# Minibinder mutations at the POP5 interface

The target is ribonuclease P/MRP protein subunit POP5 from Auxenochlorella protothecoides.

Target sequence: MVRFKNRYMVFELEWKHDSGSAGLNELKLLQVFRQAVQDLHGEALLGLVLASLQVKYYNPLQHLCVVRCGRDDHTKVWAALTCLTAIKNEPVAIRLVHLTGDVNACKALMLKTLPEDDGAGPNAKIFAQARLNIEAMEV

Starting binder: SLRRKIRRRFERVIRGGDDPWAIRKMLEYFEENLEELEKELEEVRREAHGEGDGEKRREFEEYLEDLIAAFEEVLEELRRIVRRRSRQ

The predicted pose of the binder on its target:
């Protein structure tokens, strides 16, 4: 029986305006999410949570990101993120779509939610790179 | 406190911003969140009758109770705003 010590949360970021996701990436989202955890839960808790907090994947066209945290931290991280109403002054709503301890289950969900690749769409190269990034995601 | 911090984060939507999009999203997402938190609290309480680290489990239970109460307060205020607008 396998006991997972990490949790992977898939969040949907619904933007009020399509341009709201402009310029965001995994690193910038991590900075925002770290600040949200600090703002809600205080500096003392932040040190333990931040050791494991990562943004493993973000695709602005998919409107999904994958957040990794420690097993015992997920509810606090989730609360901080779902309480965000804006990122960089752009209105956003964030909800948890999936929670798992198994990175492979997370990868399967992320691959399933990508548009089918017909090789001809305006975003085909972006989605092809997203598939590679999802498949390369490690623990 | 956690209730006050959560209330403050939503105060812009509750009192001033008055953005129908934001209010609708908060209503939808907080109803879903509250249901999941109540399930988690029930599970934690069920486990508390067993063996384990009682102090840590009790701290988490209190945290969930505070979080649920905070979401309930925000959700009820959002529902009042929506009802008031529907009558106008």

All structures and binding outcomes here are computational predictions, and none has been measured.

## Around target Leu40 and the target's strands

The first design puts Leu2Lys in binder helix 1 and gives a predicted loss against the starting binder, which is the initial reference. Leucine rests on target Leu40, whereas lysine finds no lasting partner. The binder shifts, and its Lys5 and Ile6 also leave Leu40, suggesting that a nonpolar side chain helps seat this end of the helix.

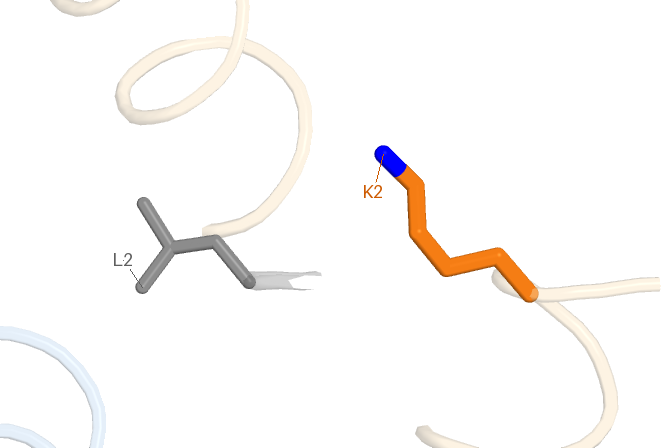
Leu2Lys, with the old binder overlaid on the new pose, the old side chain gray and the new one orange; target residues, blue in close-ups, are too distant to appear here. Dashes in these pictures mark polar contacts in a single prediction; some don't hold up in repeat predictions, and the text doesn't count them.

Tyr29Ala, in binder helix 2, brings a predicted loss. Tyrosine hydrogen-bonds to target Glu14 and lies along the strand residues Ala93, Ile94 and Arg95. Alanine only grazes target Thr82, Ile94 and Arg95, and its methyl group is probably too small to cover this surface.

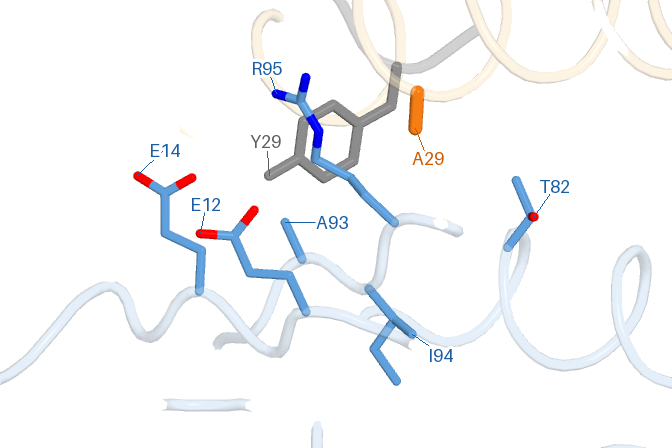
Tyr29Ala beside target Glu14, Thr82, Ala93, Ile94 and Arg95.

With Trp21Ser, earlier in helix 2, the predicted loss is large. The tryptophan spreads across target Glu14, Trp15, Lys16, Pro91 and Val92, and with serine the binder can no longer be placed reliably. The broad ring appears to be an anchor that a small polar group cannot replace.

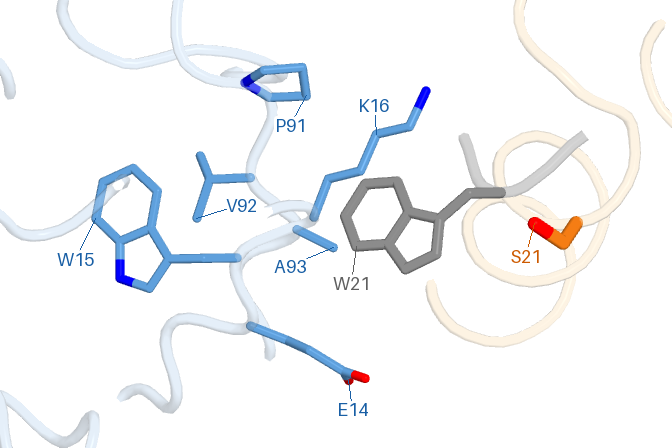
Trp21Ser among target Glu14, Trp15, Lys16, Pro91 and Val92.

Tyr29Val yields a predicted gain and becomes the reference. Valine gives up the tyrosine's hydrogen bond to target Glu14 and sits against target Thr82 and Arg95, while binder Glu28 gains a salt bridge to that arginine. A compact, branched side chain may supply packing that alanine lacks while letting the helix settle more favorably than tyrosine allows.

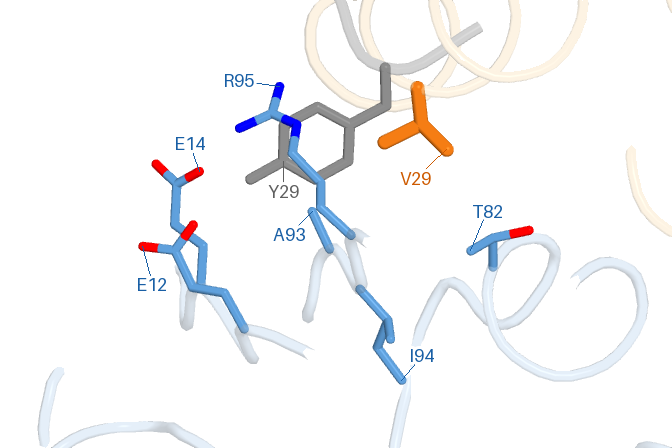
Tyr29Val beside target Glu14, Thr82, Ala93, Ile94 and Arg95.

Adding Glu28Leu to helix 2 of the new reference leads to a predicted loss. Leucine still touches target Arg95 but cannot form the glutamate's salt bridge. Pairing with the arginine's charge seems to be worth more here than nonpolar contact.

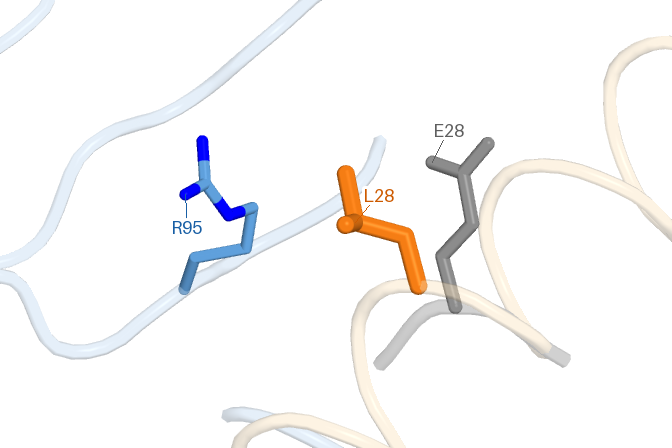
Glu28Leu next to target Arg95.

In helix 1, Ile6Leu produces a large predicted loss. Both side chains lie against target Leu40, so the contacts do not explain the result. The isomers differ only in where they branch, a reminder that a conservative mutation need not have a small effect.

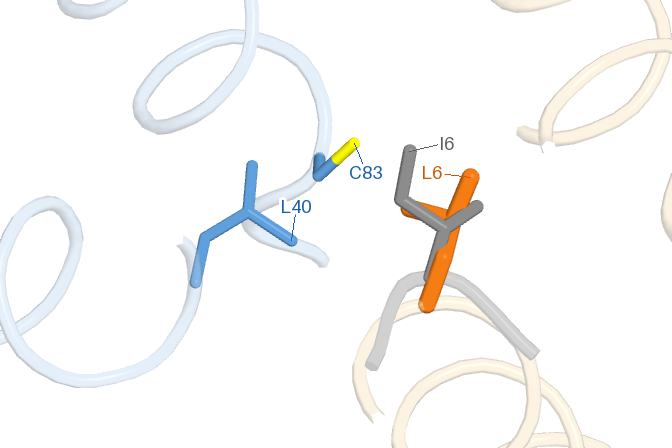
Ile6Leu near target Leu40 and Cys83.

## Around target Trp78, Thr82 and Thr85

Asn33Asp in helix 2, combined with Leu67Asn in helix 3, gives a predicted loss. Aspartate keeps the asparagine's contact with target Trp78 and hydrogen bond to target Thr82, but adds a charge. At binder position 67, leucine's packing against target Ala79 dwindles to a light touch. Either burying a charge or weakening a nonpolar contact could be responsible.

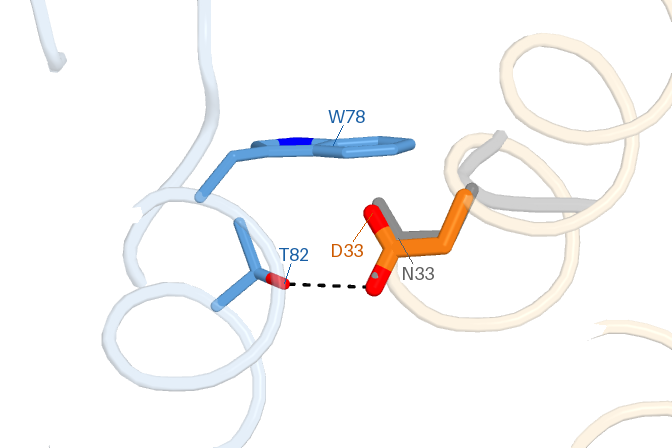
Asn33Asp with target Trp78 and Thr82.

Pairing Val13Arg in helix 1 with Phe71Leu in helix 3 also results in a predicted loss. Arginine retains valine's contact with the target loop residue Thr85 and adds a hydrogen bond to it. Leucine, however, loses the phenylalanine's hold on target Cys83, and binder Val29 leaves target Thr82. The lost packing may outweigh the new bond, though neither mutation is tested alone.

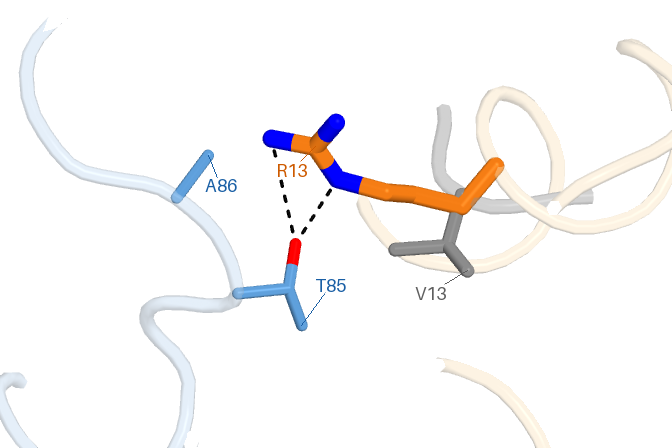
Val13Arg beside target Thr85 and Ala86.

Asn33Gln and Glu36Met, about a turn apart in helix 2, together deliver a predicted gain. In the reference, both positions touch target Trp78, and binder Asn33 hydrogen-bonds to target Thr82. The longer glutamine instead hydrogen-bonds to Trp78 and the backbone of target Leu96, while lying against target Thr82, Arg95 and Leu96. Methionine keeps the Trp78 contact and extends to target Leu96 and Val97, a nonpolar patch suited to its flexible, uncharged chain.

Both new side chains thus link a target helix to a neighboring strand. That plausibly explains the gain, although the credit cannot be divided between them. They join Tyr29Val in the reference.

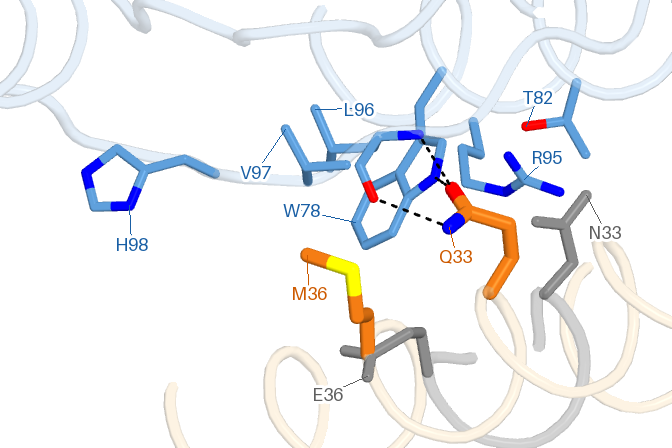
Asn33Gln and Glu36Met with target Trp78, Thr82, Arg95, Leu96 and Val97.

The design carrying Val13Thr and Met36Val shows a large predicted loss. Threonine only brushes target Thr85, where valine makes fuller contact. At binder position 36, the shorter valine keeps target Trp78 but misses Leu96 and Val97, and binder Gln33 no longer lies against target Arg95 and Leu96. Withdrawal from the strand is a likely cause, but the helix 1 mutation may contribute.

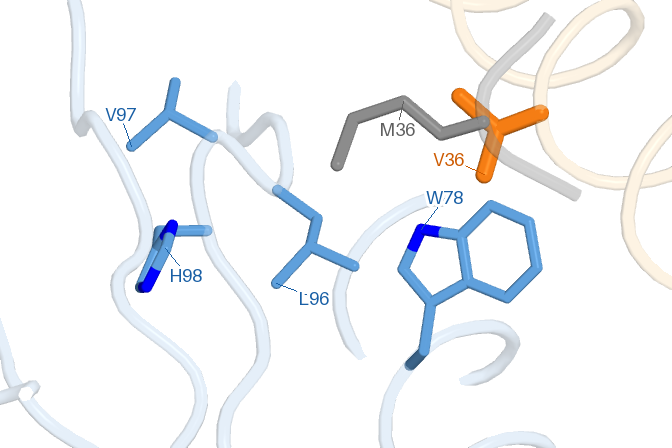
Met36Val with target Trp78, Leu96, Val97 and His98.

## Around target His41 and the helix bearing His74 to Trp78

Arg9Glu in helix 1 and Tyr63Phe in helix 3 leave predicted binding about the same. Arginine only skims target Asp39 and Cys83, while glutamate settles against Cys83. Phenylalanine preserves the tyrosine's contacts with target His41, Thr75 and Lys76, suggesting that the ring matters more than its hydroxyl. Neither mutation is carried forward.

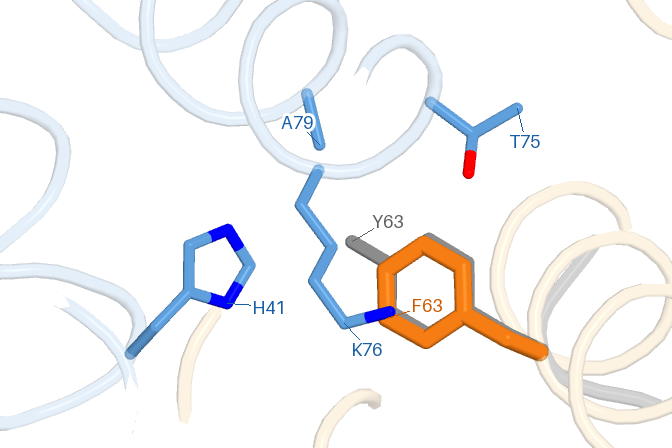
Tyr63Phe among target His41, Thr75, Lys76 and Ala79.

Leu37Met, in helix 2, is predicted to be roughly neutral and is not kept. Either side chain offers a nonpolar surface to target Trp78. Binder Phe30 and Phe71 pick up target Thr82 and Cys83, respectively, while binder Met36 loses target Val97, and these shifts may offset each other.

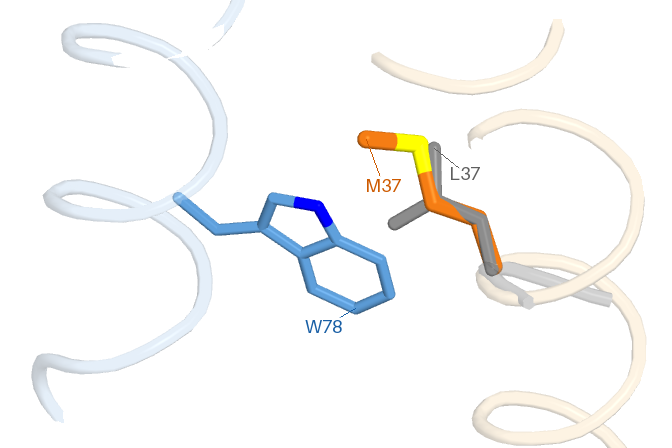
Leu37Met against target Trp78.

With Glu40Arg in helix 2 and Leu64Met in helix 3, the prediction is essentially unchanged, so the reference stands. Arginine keeps the glutamate's hydrogen bond to target His74 and contact with Trp78. It also reaches target Leu99, but brings its positive charge near target Arg7. Methionine firms up leucine's faint contact with target Thr75. Charge repulsion may cancel the benefit of the added packing.

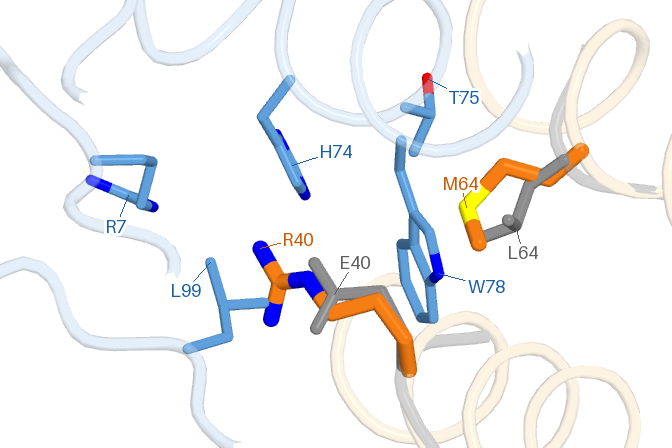
Glu40Arg and Leu64Met with target Arg7, His74, Thr75, Trp78 and Leu99.

## The interface edge and target Trp78, Glu14 and Thr75

Gly50Glu, at the far end of helix 2, makes no clear difference to predicted binding and is not adopted. Neither residue holds a contact with the target. Binder Glu51 gains a salt bridge to target Arg3, but binder Arg57 approaches the same positive charge, possibly balancing it out.

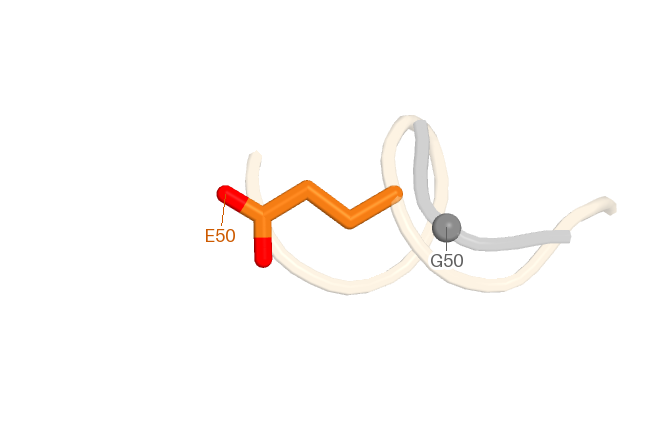
Gly50Glu, with no target residue near enough to be drawn.

Leu37Phe comes out about level with the reference in predicted binding, and leucine stays. The ring meets target Trp78 just as leucine does. Binder Leu2 and Phe71 regain target Leu40 and Cys83, respectively, while binder Met36 loses target Val97. Taken with the methionine design, this suggests that position 37 accepts several large nonpolar shapes.

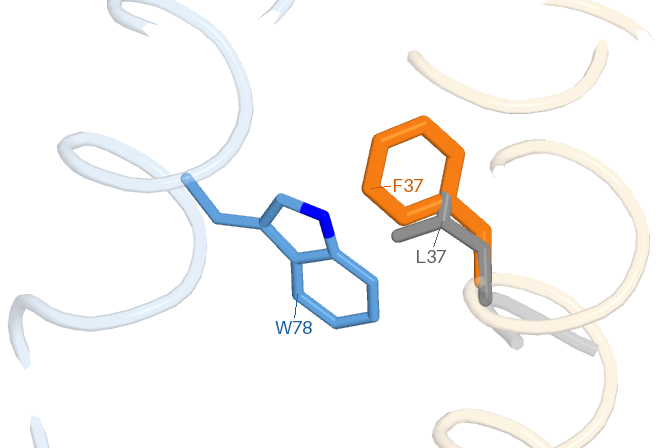
Leu37Phe against target Trp78.

Lys25Tyr in helix 2 and Leu64Lys in helix 3 give a predicted loss. Tyrosine keeps the lysine's packing against target Glu14 and Ala93 and removes a positive charge near target Arg95, but it forfeits the salt bridge to Glu14. Binder Lys64 hydrogen-bonds to target Thr75, which leucine only grazes, while binder Phe60 loses its contact there. The cost could come from either site.

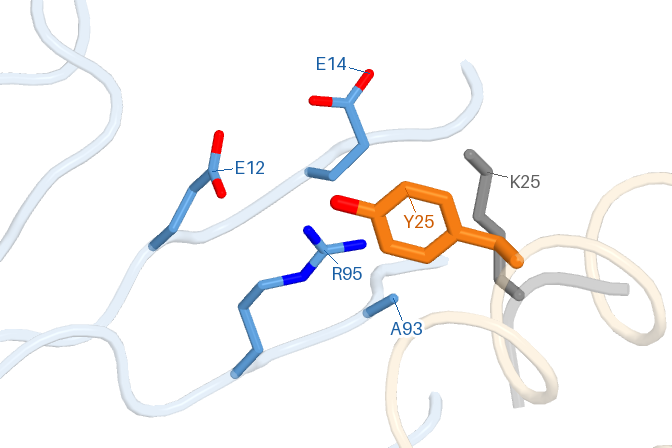
Lys25Tyr with target Glu12, Glu14, Ala93 and Arg95.

## The whole interface

The best design overall carries Tyr29Val, Asn33Gln and Glu36Met. It shows a large predicted gain over the starting binder, and its interface is modelled with confidence.

Final sequence: SLRRKIRRRFERVIRGGDDPWAIRKMLEVFEEQLEMLEKELEEVRREAHGEGDGEKRREFEEYLEDLIAAFEEVLEELRRIVRRRSRQ

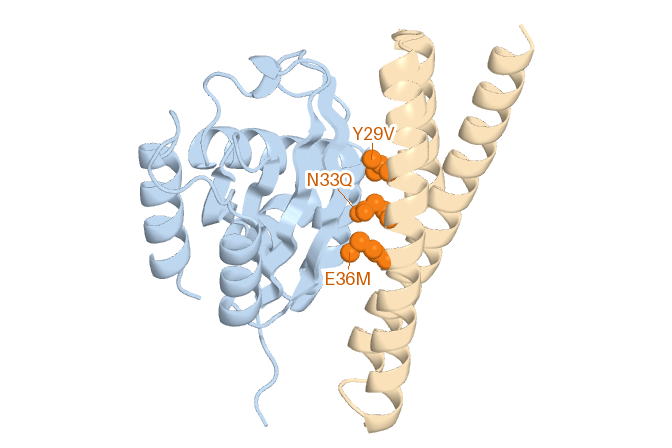
The final complex, with the target pale blue, the binder pale orange and the side chains that differ from the start as orange spheres.

The predictions favor a binder whose helix 2 spans the target's strands and the helix bearing target Trp78. On the strand side, they favor a broad aromatic ring at binder position 21 and a compact valine at 29 over either alanine or tyrosine. Charges are best matched, with binder Glu28 facing target Arg95 and, on less direct evidence, binder Lys25 facing target Glu14. Near Trp78, the favored pair is a long hydrogen-bonding side chain at binder position 33 and a long nonpolar one at 36, both reaching target Leu96. Leucine, methionine and phenylalanine serve about equally at binder position 37.

On the flanking helices, the predictions favor keeping binder Leu2 and especially Ile6. Paired mutations also point to an aromatic ring at binder position 63 and bulky nonpolar residues at 67 and 71. The changes to avoid are shrinking the side chains that reach the target's strands, trading their salt bridges for packing alone, and putting lysine at binder position 2. A new hydrogen bond is no assurance of a predicted gain when other contacts are given up in the same design.